# Design review: a minibinder for a DUF1876 domain-containing protein

Target, a DUF1876 domain-containing protein: MQEKRWHVEVHIDEDDDGRTRATARLQTADDTRVSGTGVARLHPGDSDVPEIGDEIAASRALSDLAHNLLECAAGDIEALTRKPVRLDH

Starting binder: PPPLRYGDDPDDYIDDPELGPPSPEEREVAREIMRELRERGASYSEISAAIAEWIRRRRAALQ

Modelled complex:
Amino acid sequence: MQEKRWHVEVHIDEDDDGRTRATARLQTADDTRVSGTGVARLHPGDSDVPEIGDEIAASRALSDLAHNLLECAAGDIEALTRKPVRLDH
Amino acid sequence: PPPLRYGDDPDDYIDDPELGPPSPEEREVAREIMRELRERGASYSEISAAIAEWIRRRRAALQ
């Protein structure tokens, strides 16, 4: 058994009209690249507390990343089960 | 103090340039899709894909 470490970066973009968009990006040592997106939009007229929008968008981006990563694993399994059996002789 | 409110805007989930801007009727249906899928725990990618698929099918049916 070997230890593996993965890194996730979350990039947050706040615009002037109360939208916060977060992108979570995973890159592994074997070049697996998966991302997730989350958006939070403050209701017009409410006072802006930027940290709350950041938290909501980032949480949604991480959840989307988890979903997309599971989809990537499902696709990898499908590719393996469709490959021809090779006989060595 | 009252809690801050965060709403979903369909425009934030429609980013396919081939679709163009949604009609008012398409926006109302997209909002309903968002509400239903969020209640079921769907992620951004699932919601975005469902909205895009519904819009494409509706526009094809209208020709």

All structures and outcomes described here are computed predictions, untested by experiment.

## Step 1: S45R

Changing binder S45 to arginine was predicted to impair binding severely. In the binder's second helix, the serine had hydrogen-bonded to target D64 and N68, with a backbone hydrogen bond to D64 as well. The variant could not be placed reliably on the target, perhaps because arginine was too large for this close polar fit.

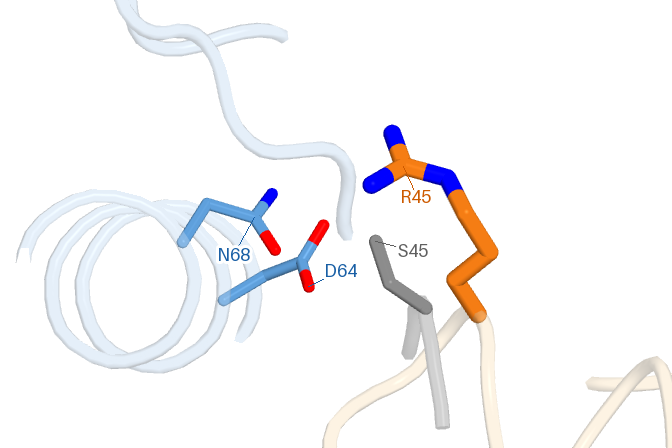
S45R beside target D64 and N68, with the old side chain in gray, the new one in orange and target residues in blue. The close-ups each come from a single predicted structure, whose polar contacts are dashed; the text goes by what most predictions agree on, which may be fewer bonds.

## Step 2: D12R/Y44E

D12R/Y44E ranked far worse than the starting design. Binder loop residue D12 had formed salt bridges with target R19 and R41, while Y44, in the second helix, had rested against target T37 and D64. No dependable complex emerged. Each change risked repulsion between like charges, but their effects could not be separated.

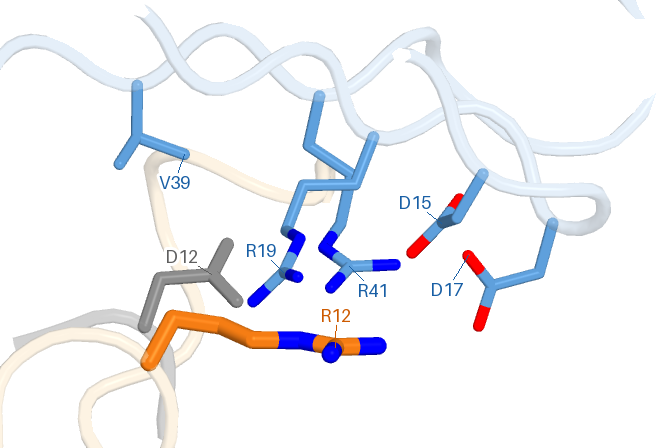
D12R overlaid on the earlier pose, with target R19, V39 and R41 among the residues shown.

## Step 3: D12E

D12E alone also ranked far below the starting design. Glutamate kept the charge that had paired with target R19 and R41, yet the binding mode became uncertain. Its extra methylene may have spoiled the fit against those arginines and target V39, suggesting that length mattered here.

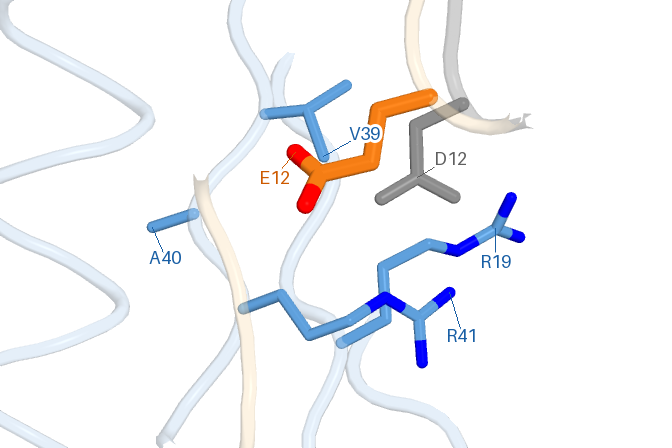
D12E superimposed on the earlier pose, near target R19, V39, A40 and R41.

## Step 4: S43G

S43G left the ranking about the same and was not kept. Just before the binder's second helix, serine had hydrogen-bonded to target D64 and lain against D64 and H67; glycine only grazed D64. Binder D9 also lost its salt bridge to target R41, and binder Y44 its packing against D64. These contacts appeared dispensable in this setting.

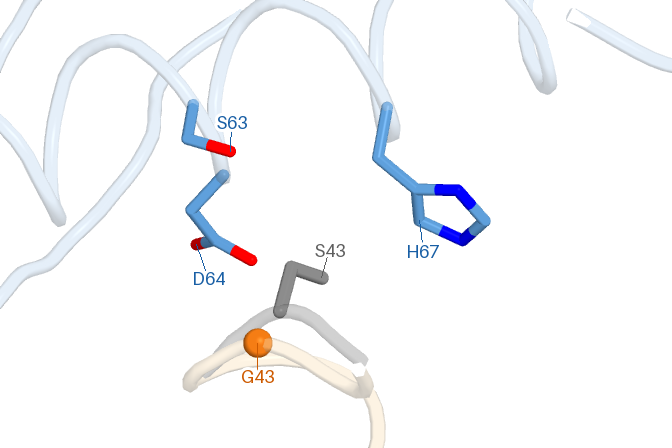
S43G with target S63, D64 and H67.

## Step 5: Y6F

Y6F made little difference to predicted binding, and tyrosine stayed. From the binder's N-terminal loop, phenylalanine nestled against the same target residues: A40, R41, L42, I52, G53 and I56. Only the hydrogen bond to the G53 backbone disappeared, so the ring seemed to matter more than its hydroxyl in this design.

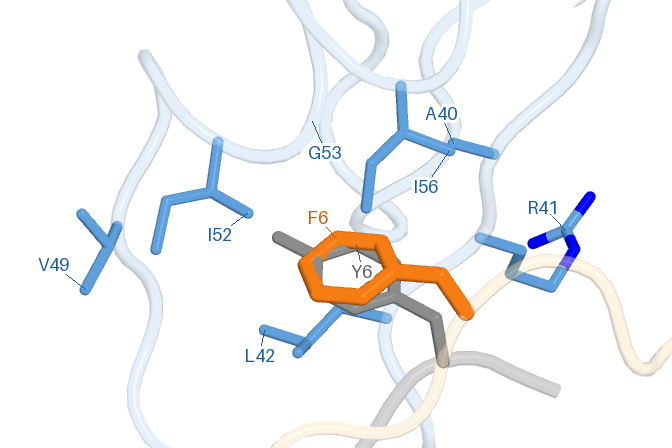
Y6F among target residues including L42, I52, G53 and I56.

## Step 6: Y6L

With Y6L, the design ranked far worse. No reliable placement was found, so leucine's contacts were unknown. Being hydrophobic was apparently not enough: a shorter, branched side chain probably could not cover target L42, I52 and I56 as a flat aromatic ring had.

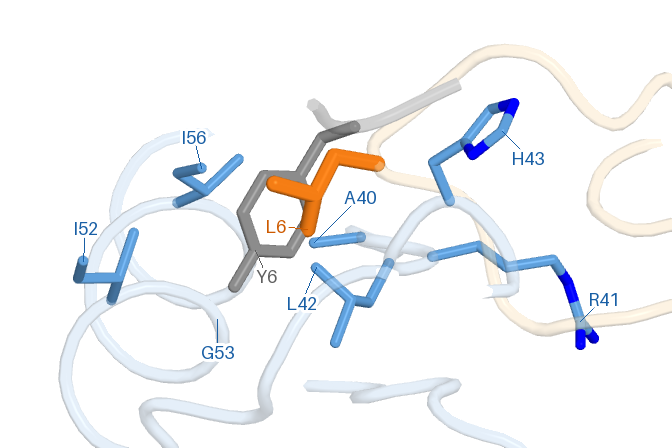
Y6L laid over the earlier pose, near target L42, I52, G53 and I56.

## Step 7: L4I/S43T

L4I/S43T was predicted to improve binding and became the best design so far. Binder L4 had touched target D46 and V49, whereas isoleucine met V49 and I52, a more hydrophobic pairing. Binder T43 kept the hydrogen bond to target D64 and traded contact with H67 for S63. Either β-branched residue may have fitted more snugly; both were carried forward.

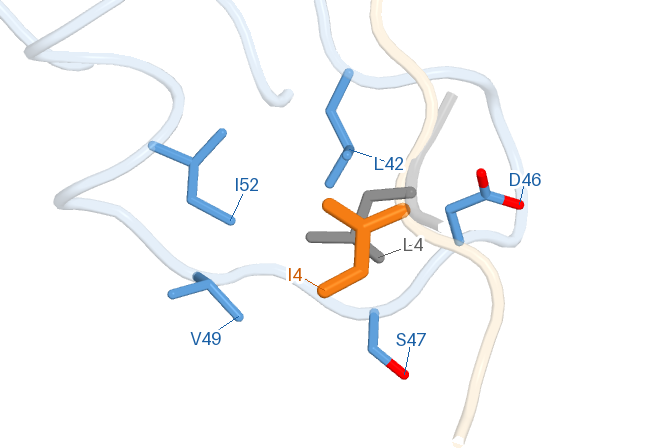
L4I with target L42, D46, S47, V49 and I52.

## Step 8: P2F/D9L

P2F/D9L ranked far worse than the best design so far. In the binder's N-terminal loop, P2 had leaned on target S47, and D9 had formed a salt bridge with target R41. The variant gave no trustworthy complex. Losing proline's rigidity, adding a bulky ring or removing the charge could each have contributed.

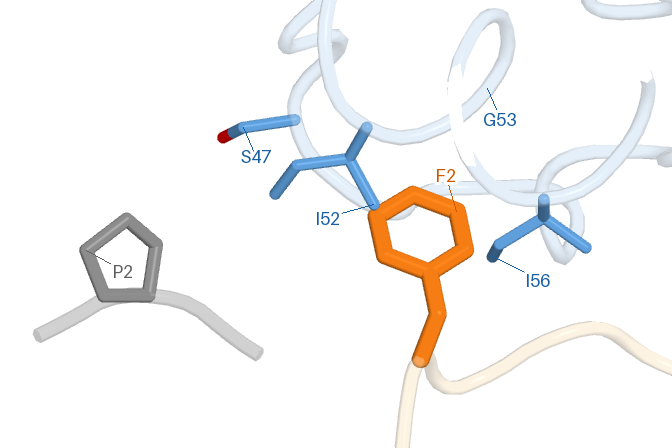
P2F overlaid on the earlier pose, with target S47, I52, G53 and I56.

## Step 9: Y13V

Y13V was predicted to impair binding. This binder loop tyrosine had lain against target V39, while valine, presumably too short, made no consistent contact. Binder D12 also lost its salt bridge to target R19, and binder Y44 exchanged its backbone hydrogen bond to target D64 for a hydrogen bond to R21. The ring may therefore have helped position other interface residues.

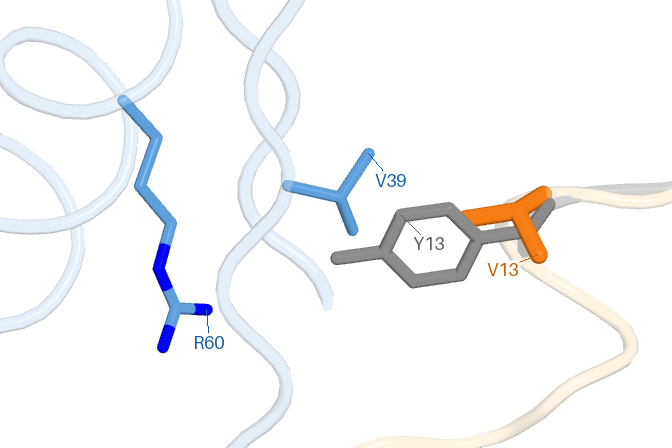
Y13V with target V39 and R60.

## Step 10: G7Q

G7Q ranked better and was carried forward. Glutamine preserved the main-chain hydrogen bond between this binder loop position and the backbone of target R41, and added contact with target H43. That contact may have helped, as may the reduced flexibility that comes from replacing glycine.

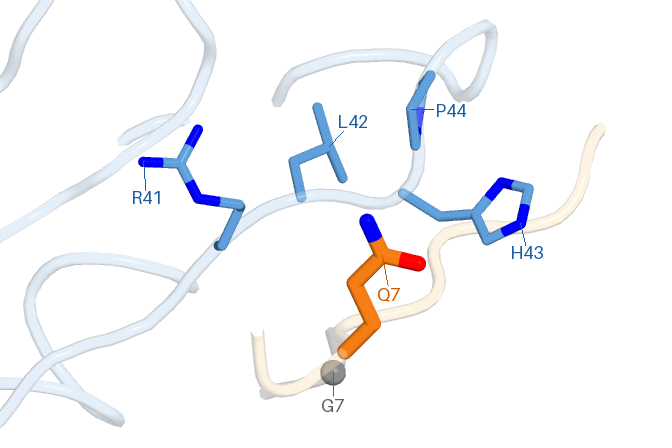
G7Q alongside target R41, L42, H43 and P44.

## Step 11: E46T

Predicted binding improved with E46T, which joined the best design so far. In the binder's second helix, glutamate had simply rested against target H67; threonine hydrogen-bonded to it, suggesting that a short hydroxyl side chain suited the histidine better. Elsewhere, binder R5 regained a hydrogen bond to target H43 seen in the starting design, while binder Q7 lost its contact with H43.

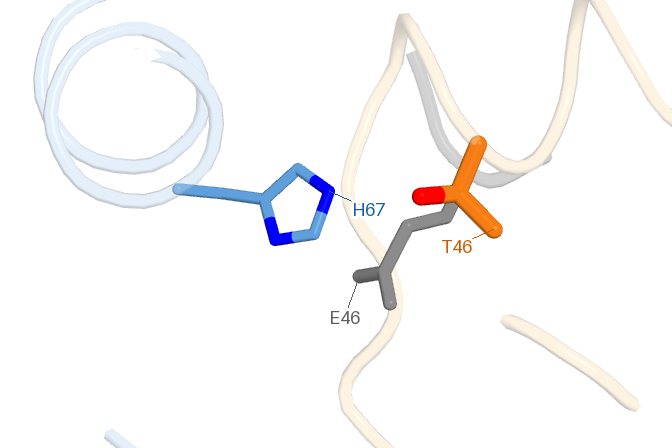
E46T next to target H67.

## Step 12: Y6F

Y6F, now made on the design carrying L4I/G7Q/S43T/E46T, ranked worse. Phenylalanine lost the hydrogen bond to target G53 and this time packed against only L42 and I56. Although binder Q7 gained contact with target R41, binder D8 lost its salt bridge to target R60, and binder P3 its contacts with target D46 and S47. Taken with step 5, this suggested that the hydroxyl's value in seating the loop depended on the surrounding sequence.

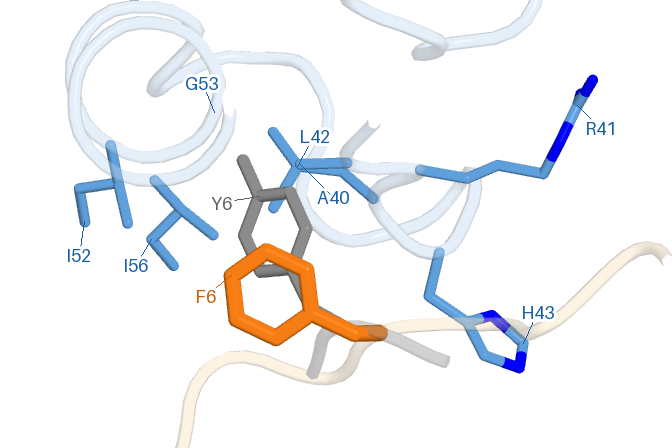
Y6F with target residues including L42, H43, G53 and I56.

## Step 13: S45E

S45E was predicted to impair binding greatly. Serine's hydrogen bonds to target D64 and N68 gave way to a complex too uncertain to interpret. Repulsion from D64 was plausible, but since arginine had also fared badly, excess size was the simpler shared explanation.

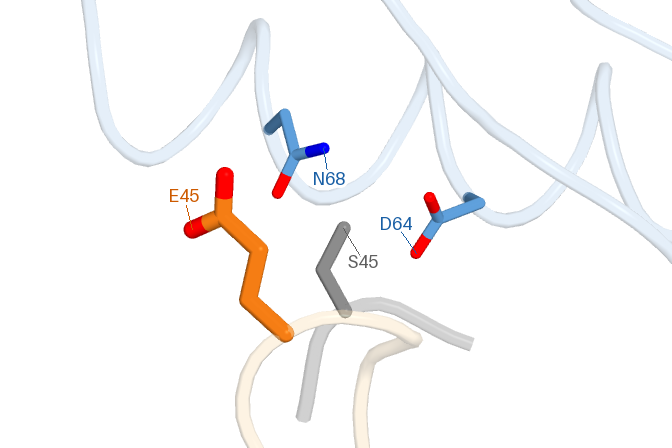
S45E beside target D64 and N68.

## Step 14: R5M/D8E

The paired loop changes R5M/D8E ranked far worse than the best design so far. Binder R5 had engaged target H43 and D46 through hydrogen bonds, packing on H43 and a salt bridge to D46; methionine retained only the backbone hydrogen bond to H43. Binder P3 also lost its backbone pairing with target S47. Binder E8 still formed the salt bridge to target R60, so the contacts pointed toward R5M, though neither change was tested alone.

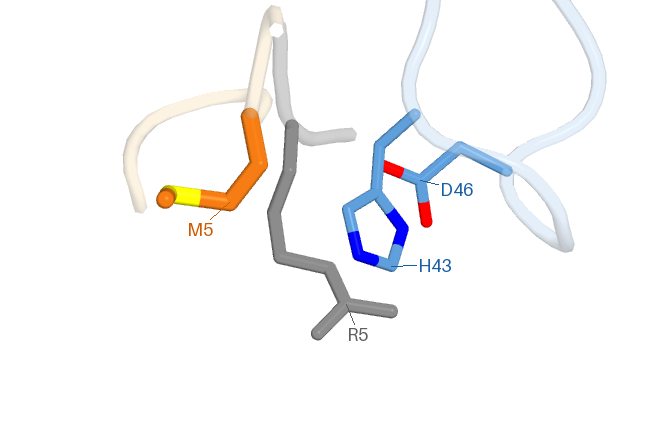
R5M with target H43 and D46.

## Step 15: I4P

I4P ranked about level with the best design so far and was not adopted. Proline touched target I52, as isoleucine had in this design. Binder P3 lost its contacts with target D46 and S47, while binder Q7 recovered contact with target H43. Keeping a nonpolar group against I52 may have been sufficient.

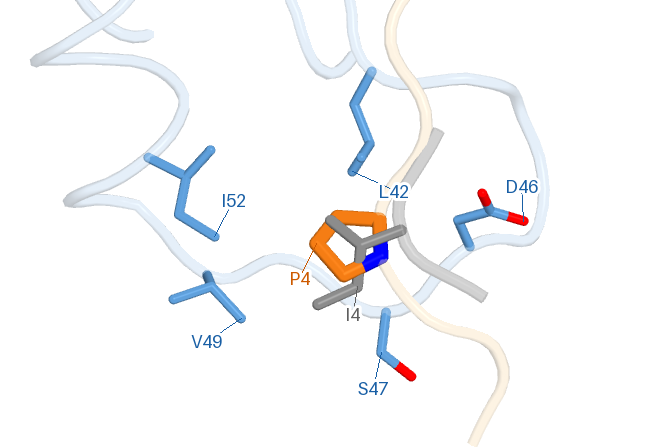
I4P with target L42, D46, S47, V49 and I52.

## Step 16: Y6W/S45E

Y6W/S45E ranked far worse. It altered both the binder ring that had lain against target L42, I52 and I56 and the serine that had bonded to target D64 and N68, and no credible binding mode remained. S45E alone had already caused a large drop, so this step revealed little about tryptophan.

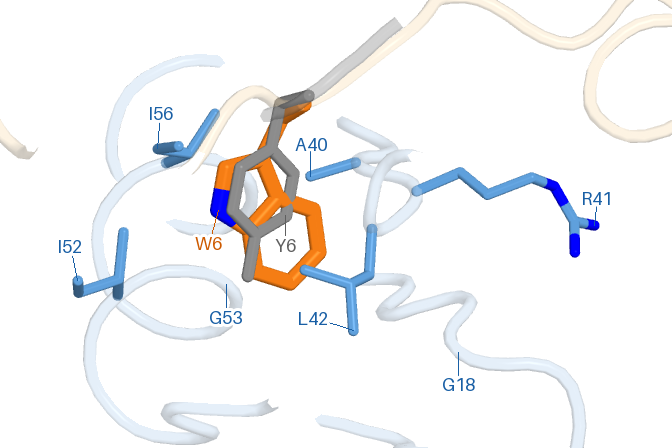
Y6W superimposed on the earlier pose, near target L42, I52, G53 and I56.

## The final design: L4I/G7Q/S43T/E46T

The best design overall came from step 11. It ranked far better than the starting binder, and its interface was predicted with confidence.

Final binder: PPPIRYQDDPDDYIDDPELGPPSPEEREVAREIMRELRERGATYSTISAAIAEWIRRRRAALQ

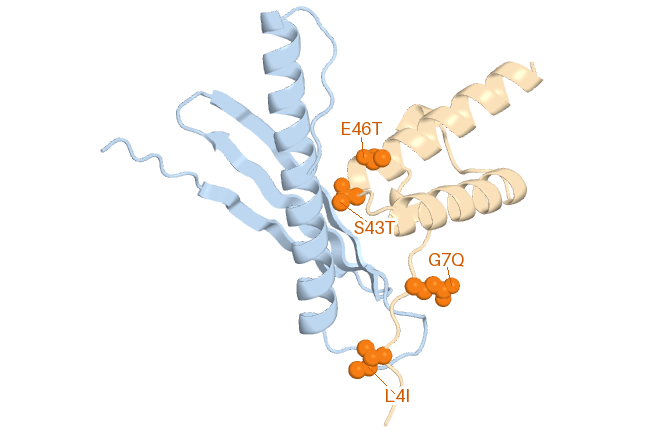
The final complex, with the target in pale blue, the binder in pale orange and the side chains that differ from the start as orange spheres.

## What the predictions favored

Much of the modelled interface rested on the binder's N-terminal loop. The predictions favored tyrosine at binder position 6, covering target L42, I52 and I56 and hydrogen-bonding to G53. Beside it, binder R5 engaged target H43 and D46, and glutamine was preferred to glycine at position 7, whose backbone paired with target R41. Binder position 4 accepted isoleucine or proline against target I52, and position 13 did better with tyrosine than valine near target V39.

Acidic binder residues matched the target's arginines: D8 with R60, D9 with R41, D12 with R19 and R41, and D15 with R21. Only D12 was changed in isolation, and there aspartate was strongly preferred to glutamate.

Around the start of the binder's second helix, the predictions favored small hydroxyl side chains: T43 at target D64, S45 at D64 and N68, and T46 at H67. Between them, binder Y44 lay against target T37 and D64 and hydrogen-bonded to R21.

The clearest things to avoid in the binder were long charged residues at 45, a longer side chain at 12, leucine at 6 and valine at 13; phenylalanine at 6 was neutral at best. R5M/D8E, P2F/D9L and D12R/Y44E were strongly disfavored as pairs, with the share of each change unresolved.